# Editing a minibinder against a mannose-6-phosphate isomerase domain

The target is a mannose-6-phosphate isomerase type II C-terminal domain-containing protein from an unclassified Candidatus Omnitrophota organism.

Target sequence: MDEKTLNQETASFVERPWGNYFKLFQEPGVWVKRVQVKPGARLSLQKHLRRSEKWIIVAGQGIAVIGKKEIPVEPGMVIDVPLETVHRIGNTGKANLVFIEVACGDYLSENDIIRLQDDFERKSP

Starting binder: MAKFIVKELKKIFGKNAKGLSKEAKNLIRGAIKLIMKSGIKSPKVAIAVIKAVLAELRYYDGPKFKPLERILQRLLRFLEREEKKEKKKKKKKK

This is the structural model for those sequences.
Amino acid sequence: MDEKTLNQETASFVERPWGNYFKLFQEPGVWVKRVQVKPGARLSLQKHLRRSEKWIIVAGQGIAVIGKKEIPVEPGMVIDVPLETVHRIGNTGKANLVFIEVACGDYLSENDIIRLQDDFERKSP
Amino acid sequence: MAKFIVKELKKIFGKNAKGLSKEAKNLIRGAIKLIMKSGIKSPKVAIAVIKAVLAELRYYDGPKFKPLERILQRLLRFLEREEKKEKKKKKKKK
């Protein structure tokens, strides 16, 4: 396989075991992502030390865990994820679950993920 | 700027929501709510959120969405012009 075929991903697109995300916009202190979750999949139960997040659900159905609350989600809902708050979202439907994430903080990096539970057994930092 | 964006979006939605599906209404309300709650000082995040939601509205596309989409696109162009004016003012003088 040549290099052209191996370079399918752009810097803005990232695949994960549960689905994918596309970074739509980033500047210091804020990013905007489109996140897509496969039917039956869920993100790791996680928290972030240096960013908060807000989500708008734009397609599909699922359950969000925010702190100790379980919140059924549907398109149009806005979910608030404060700093250091344990959270996860999972797709309970038969179509893709899609949400737009706005993250704000002083260190916006994928290295700021603390995984507490992971269906795909990726190690926490 | 974020207060102006929210005011204009609410006005547009109020005048143009009749006949929209529940899904479209929920997406529009959610986008407005997200922009309002984000405390954005620059329109760039608001523009990114609106563009992303408009992409999802095209999935629900039908004749009844086109007038609303056109109005929202006009608002986006206006906001982009206002952002450029703000950058010029911050440079003070060229």
């Amino acid at each position: 396989m040549d290099e052209k075929t191996l370079n399918q991903e752009t810097a803005s697109f990232v695949e994960r075991p549960w689905g994918n995300y596309f970074k739509l916009f980033q500047e210091p202190g804020v990013w905007v992502k489109r996140v897509q979750v496969k039917p039956g999949a869920r993100l790791s139960l996680q928290k972030h030390l240096r960013r908060s997040e807000k989500w708008i659900i734009v397609a599909g159905q699922g359950i969000a865990v925010i702190g100790k609350k379980e919140i059924p989600v549907e398109p149009g809902m806005v979910i608030d994820v404060p700093l250091e708050t344990v959270h996860r979202i999972g797709n309970t439907g038969k179509a893709n679950l899609v949400f737009i994430e706005v993250a704000c903080g002083d260190y916006l990096s994928e290295n700021d993920i603390i995984r507490l539970q992971d269906d795909f057994e990726r190690k926490s930092p | 700027m974020a207060k102006f964006i929210v005011k204009e979006l609410k006005k547009i939605f109020g005048k143009n929501a009749k006949g929209l599906s529940k899904e479209a209404k929920n997406l529009i309300r959610g986008a407005i709510k997200l922009i309002m709650k984000s405390g954005i000082k620059s329109p760039k995040v608001a523009i990114a959120v609106i563009k992303a939601v408009l992409a999802e509205l095209r999935y629900y596309d039908g004749p009844k969405f086109k007038p609303l989409e056109r109005i929202l696109q006009r608002l986006l162009r206006f906001l982009e012009r206002e952002e450029k004016k703000e950058k010029k003012k911050k440079k003070k003088k060229k």

Every structure here, and every gain, loss or tie, is a computational estimate rather than a measurement.

## The helices facing the target's strands

The first round tries Gly30Ile in the binder's helix 2, and the calculations indicate that it strongly disfavors complex formation. The glycine only grazes the target's Ile56, Gly76 and Val78, and with isoleucine there the complex has no reliable placement at all. The helix probably lies too close to the target here to admit a branched side chain, however well its greasy character suits the neighbors.

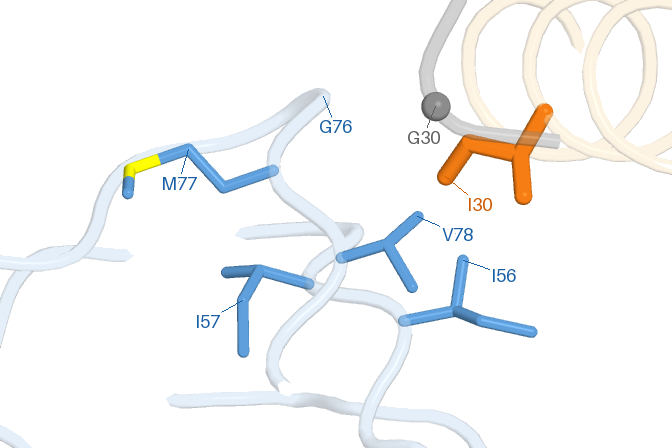
Gly30Ile beside target Ile56, Gly76 and Val78, with the old side chain in gray, the new one in orange and the target's residues in blue. Each close-up shows one of several predicted models, with close polar atoms joined by dashes; the description keeps to bonds found in a majority of the models.

Next comes Ala55Gln in helix 3, and this binder is predicted to outperform the starting design. Neither residue holds a steady contact with the target, but the binder's Tyr60 gains a hydrogen bond to the backbone of target Val58. The benefit therefore looks indirect, perhaps a small adjustment of the helix. The edit is carried forward in the best design so far.

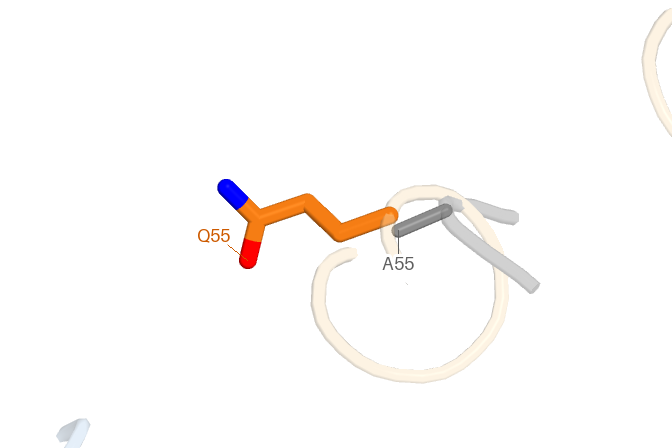
Ala55Gln, with no target residue near enough to draw.

Relative to that design, Leu34Phe in helix 2 makes a poorer predicted binder. The leucine rests against the target's Lys54, Ile56 and Val102, and phenylalanine keeps these while also reaching Trp55 and Val78. Elsewhere, though, binder Val45 leaves target Val30 and the new Tyr60 hydrogen bond disappears. The rigid ring may win its extra reach at the expense of the surrounding fit.

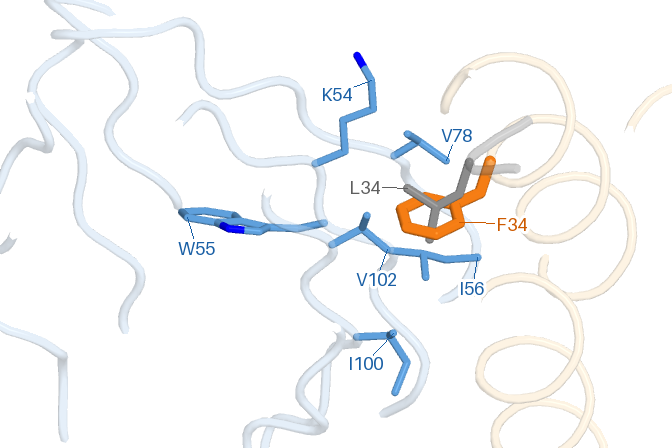
Leu34Phe among target Lys54, Trp55, Ile56, Val78 and Val102.

At the same position, the Leu34Ser variant performs far worse in the calculations than the best design so far. Serine gives up the leucine's partners and touches only target Val78. The binder shifts, parting its Lys37 from target Lys54, Lys44 from Phe25 and Ala48 from Val32. A small polar side chain apparently cannot cover this hydrophobic patch, so leucine stays.

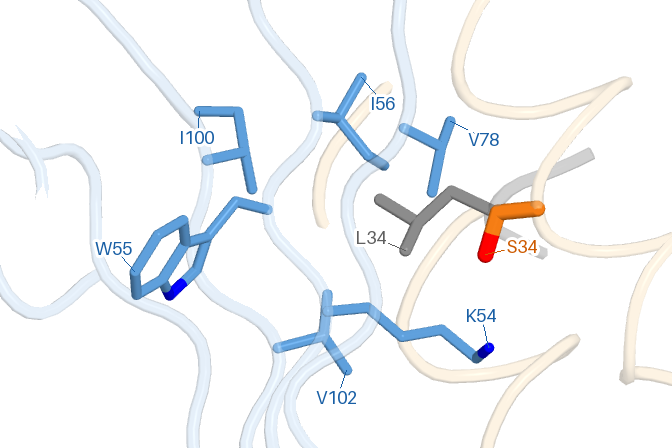
Leu34Ser, shown with target Lys54, Ile56, Val78 and Val102.

## Side chains around the edge of the interface

With Phe65Ala in place, in a binder loop beyond helix 3, the target is predicted to be engaged better than by the best design so far. Neither side chain makes a lasting target contact. Binder Val49 now meets target Val32, while the Tyr60 hydrogen bond is lost, so that bond is evidently dispensable. Removing the ring may let the helices settle differently, though the contacts do not establish this. The best design so far now carries Ala55Gln/Phe65Ala.

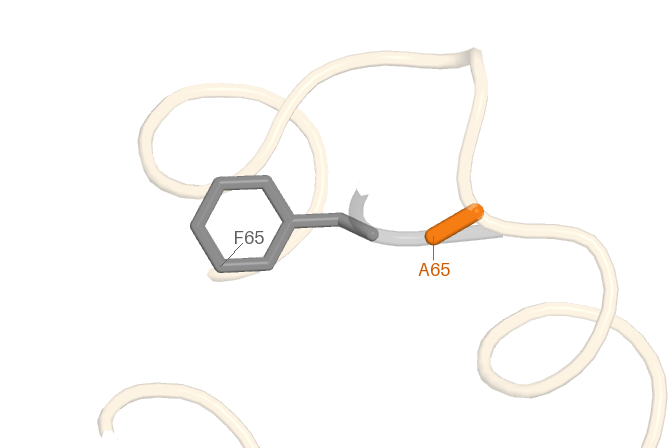
Phe65Ala, with the old binder laid onto the new pose and no target residue close enough to show.

Consider Lys37Ala in helix 2, which tends to worsen predicted binding. Both residues touch target Lys54, but helix 3 rearranges its hold: binder Ala48 loses target Phe25 and Val32, and Val45 trades Val30 for Val102. Binder Leu34 picks up target Val78, without making up the difference. Lysine's long hydrocarbon stem may support the binder's seating in a way that a methyl group cannot.

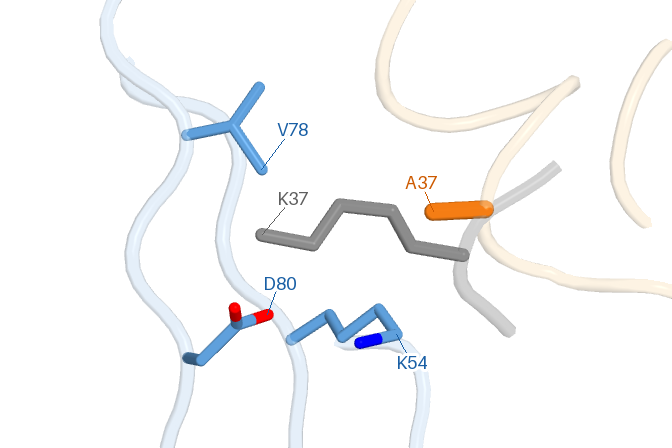
Lys37Ala near target Lys54, Val78 and Asp80.

For Lys51Gln in helix 3, the calculations indicate that complex formation is heavily disfavored. Neither residue has a steady partner on the target, and the contacts offer no explanation. The lost positive charge could matter to the binder's own structure or to longer-range electrostatics, but that is conjecture.

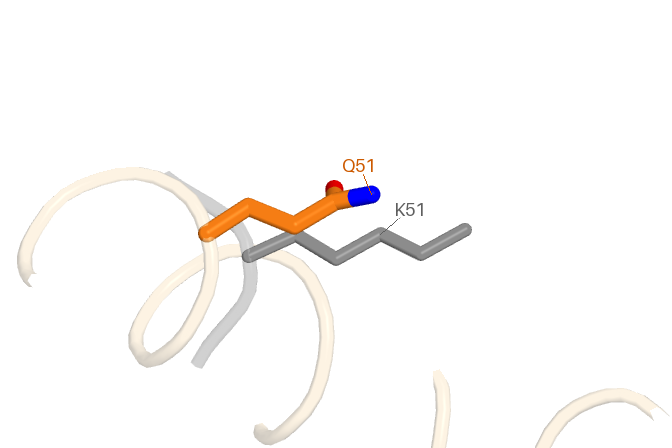
Lys51Gln, with no target residue within drawing distance.

The next round assesses Ile28Val in helix 2, and the binder is predicted to perform like the best design so far. Neither side chain engages the target consistently. Binder Leu27 slips off target Pro75 and Val49 off Val32, at no evident cost. Shortening this hydrophobic residue by a carbon seems tolerated, but isoleucine is retained.

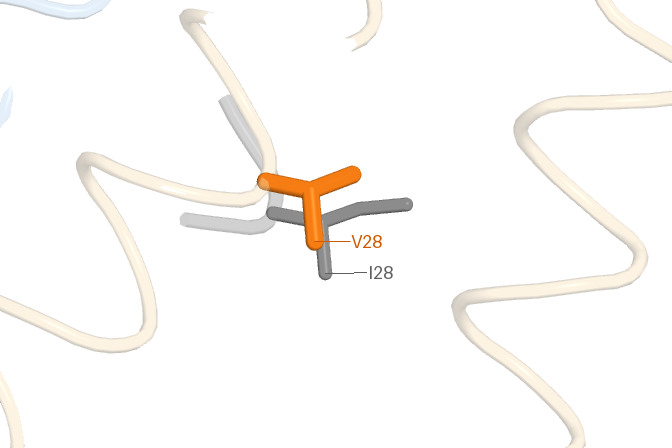
Ile28Val, with no target residue nearby to display.

Tyr59Leu, in helix 3, makes a poorer predicted binder than the best design so far. Position 59 has no stable target contact either way, yet binder Val45 and Ala48 both leave target Phe25, and Val49 leaves Val32, while Leu34 gains Val78. The tyrosine may help hold its helix in the orientation that presents those earlier turns to the target.

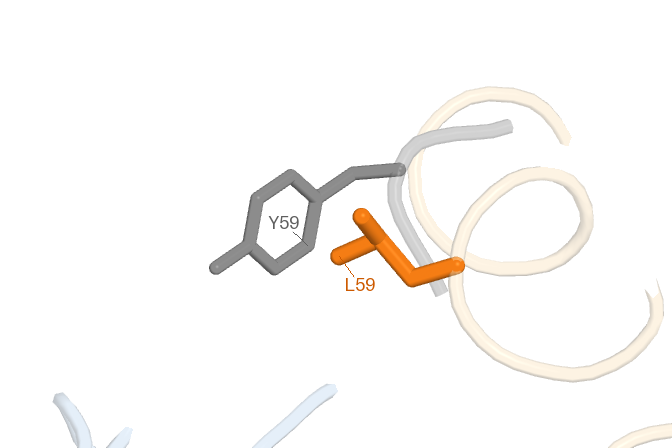
Tyr59Leu, with no target residue close enough to include.

The Asn26Lys variant, edited in helix 2, performs on par with the best design so far in the calculations. Asparagine just brushes target Gly76, and the longer lysine lies against it more fully. Glycine offers neither a side chain to bury nor a charge to pair with, which may be why closer contact earns nothing. The edit is not kept.

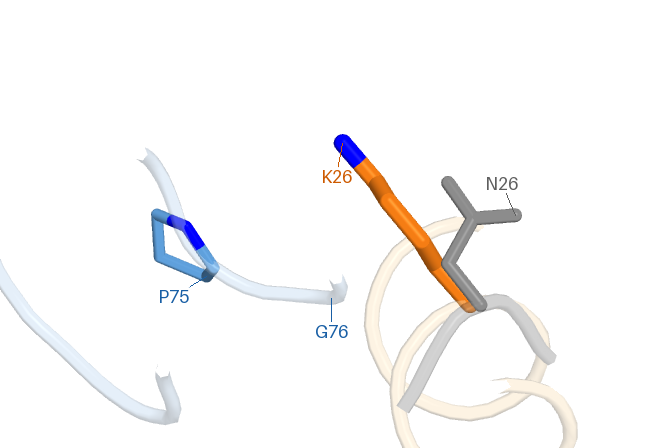
Asn26Lys next to target Pro75 and Gly76.

## Helix 3 and the loop before it

With Val53Phe in helix 3, the target is predicted to be engaged far worse than by the best design so far. The valine sits against target Val58, whereas phenylalanine finds no steady partner. The binder moves, bringing its Asn26 to target Val58 and Pro75 and breaking the contacts of Leu27 with Pro75, Lys37 with Lys54 and Lys44 with Phe25. The ring is probably too large for the space that valine fills.

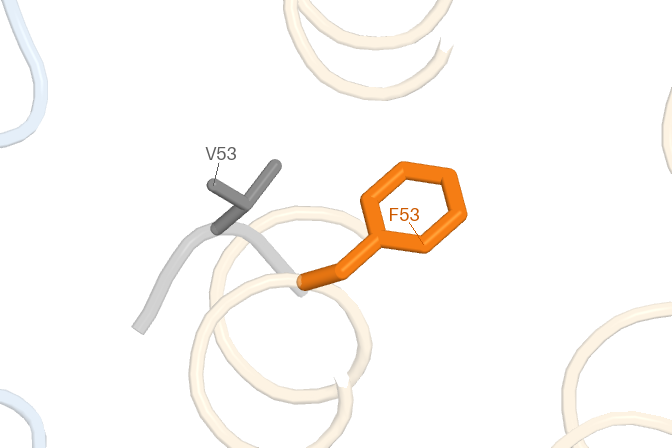
Val53Phe, with the old binder superposed on the new pose and no target residue in range to draw.

Now take Ser42Ala, in the loop leading into helix 3, which sharply worsens predicted binding. Serine makes only glancing contact with target Glu27, and alanine has no steady contact. The binder shifts again, its Leu27, Lys37 and Lys44 losing the same partners as in the previous round. A new hydrogen bond from binder Lys33 to the backbone of target Gly76 does not rescue it. Serine often caps the start of a helix, and losing that hydroxyl could loosen this end of helix 3.

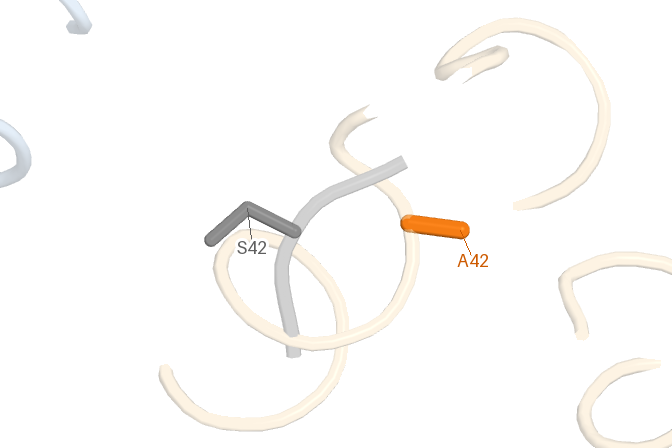
Ser42Ala, with the old binder overlaid on the new pose and no target residue near enough to appear.

## Helix 2 over the target's Lys54 and Ile56

Returning to position 34 with Leu34Ile, the calculations indicate an edit that is neutral toward complex formation. Isoleucine keeps target Lys54, Ile56 and Val102 and adds Trp55 and Val78. Binder Lys44 gains a salt bridge to target Glu27, but Ala48 loses Phe25 and Val32, and Val45 swaps Val30 for Val102. Isoleucine touches the same residues that phenylalanine did, so size and shape seem to matter more than the number of neighbors. Leucine remains.

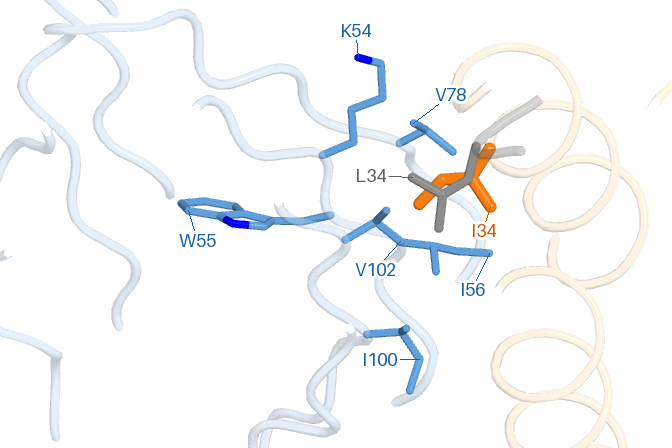
Leu34Ile amid target Lys54, Trp55, Ile56, Val78 and Val102.

Leu34Tyr is assessed next, and the binder is predicted to underperform the best design so far. Tyrosine retains the leucine's partners and adds target Val78, but the pose changes. Binder Glu23 and Asn26 move onto target Val58, while Leu27, Lys37 and Lys44 lose Pro75, Lys54 and Phe25 respectively. Taken together, the variants suggest a site suited to a medium aliphatic side chain, with serine too small and polar and the aromatic rings too bulky.

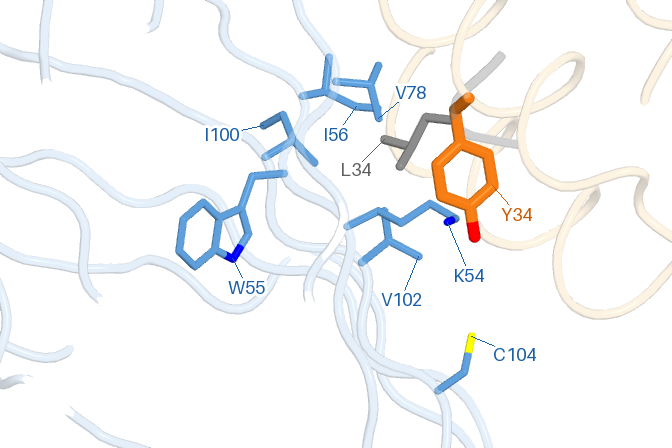
Leu34Tyr with target Lys54, Ile56, Val78, Val102 and Cys104.

## Across the sheet from the target's Phe25 to Val58

Lys44Ala, near the start of helix 3, yields a poorer predicted binder than the best design so far. Alanine still touches target Phe25, but binder Val45 and Ala48 no longer do, and Val45 moves from target Val30 to Val102. Lysine can lay its stem along an aromatic ring with its charge nearby, and that may help keep this end of the helix over Phe25.

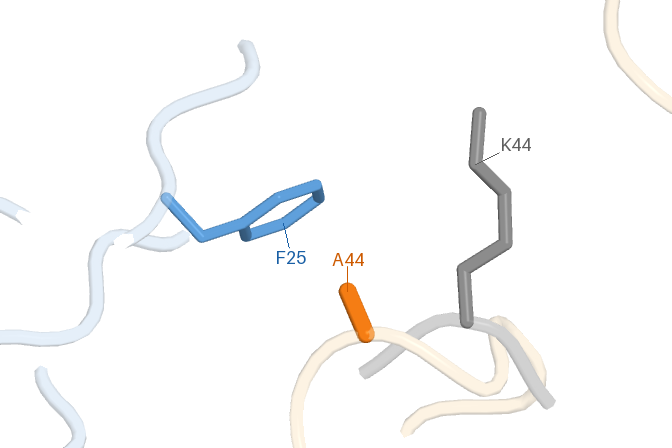
Lys44Ala beside target Phe25.

The Ala31Ile variant in helix 2 is expected to perform about as well as the best design so far. Either residue makes only marginal contact with target Ile56. Around it, binder Leu27 loses target Val58 and Pro75, Val49 moves from Val32 to Ile100, and Leu34 and Val45 gain Val78 and Val102. Unlike neighboring position 30, this one seems to accommodate isoleucine, through an even exchange of hydrophobic contacts. Alanine is kept.

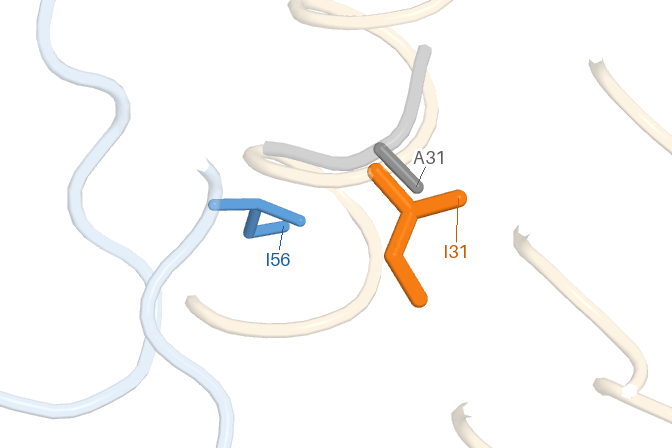
Ala31Ile near target Ile56.

With Ala52Val in helix 3, the modelled binder engages the target less well than the best design so far. Alanine nestles against target Ile100, and valine reaches Val58 too. Binder Lys44 gains a salt bridge to target Glu27 and Val45 reaches Val32, but Leu27 loses Pro75 and Val49 loses Val32. Similar losses were tolerated before, so the cause may be local: valine is less comfortable in a helix and may crowd a close approach.

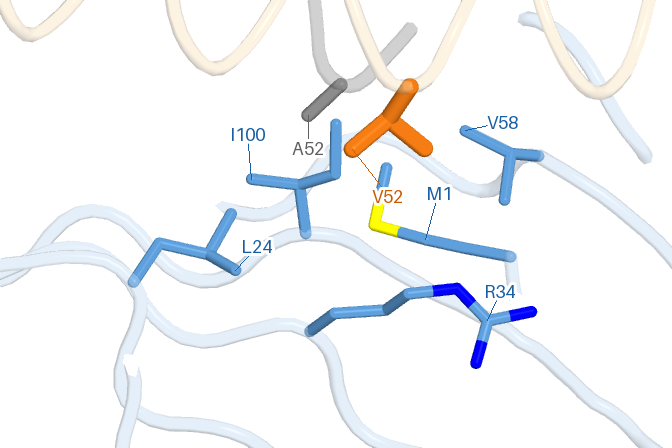
Ala52Val, shown with target Leu24, Arg34, Val58 and Ile100.

Consider Val45Glu in helix 3, which greatly worsens predicted binding. Valine lies among target Phe25, Glu27 and Val30, while glutamate abandons them for Cys104 as the binder is displaced. Binder Leu27 loses target Pro75, Leu34 loses Val102 and Lys37 loses Lys54. A carboxylate is probably unwelcome on a largely hydrophobic patch that already has an acidic residue beside it.

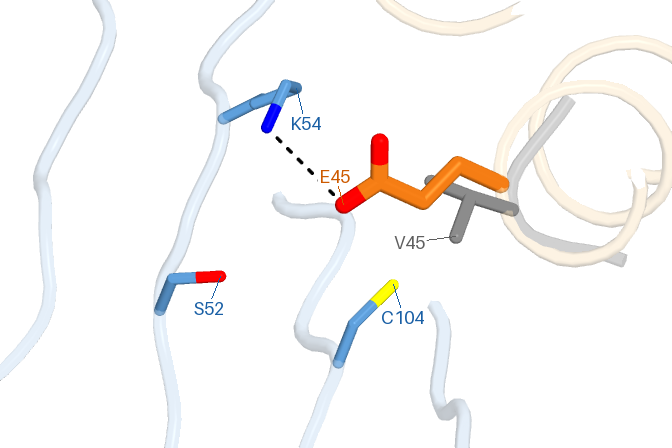
Val45Glu near target Ser52, Lys54 and Cys104, with the old binder laid onto the new pose.

## What the target asks of a binder

The best design overall is Ala55Gln/Phe65Ala. It is predicted to bind far better than the starting design, and its interface is modelled with confidence.

Final binder: MAKFIVKELKKIFGKNAKGLSKEAKNLIRGAIKLIMKSGIKSPKVAIAVIKAVLQELRYYDGPKAKPLERILQRLLRFLEREEKKEKKKKKKKK

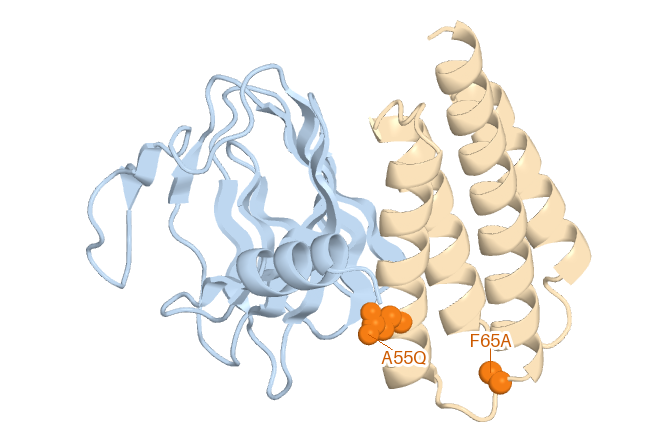
The final complex, with the target in pale blue, the binder in pale orange and the side chains that differ from the start as orange spheres.

The predictions favor two helices lying closely across a largely hydrophobic face of the target's strands. On binder helix 2, position 34 wants leucine or isoleucine against target Lys54, Ile56 and Val102, with tiny Gly30 nearby and long Lys37 alongside Lys54. On helix 3, Lys44 and Val45 cover target Phe25, while compact Ala52 and Val53 meet Ile100 and Val58.

Other binder residues complete the modelled interface, though none was edited. Leu27 lies on target Val58 and Pro75, Lys33 on Val78, Ala48 on Phe25 and Val32, and Val49 on Val32. Glu56 touches target Val58 and forms a salt bridge with Arg34.

The predictions argue against added bulk at binder positions 30, 52 and 53, serine or an aromatic ring at 34, an acid at 45, and trimming Lys37 or Lys44 to alanine. Away from the main contacts, they favor keeping Ser42, Lys51 and Tyr59 and adopting Gln55 and Ala65. Both improvements come from positions with no steady target contact, which suggests that how the helices are held matters as much as what they touch.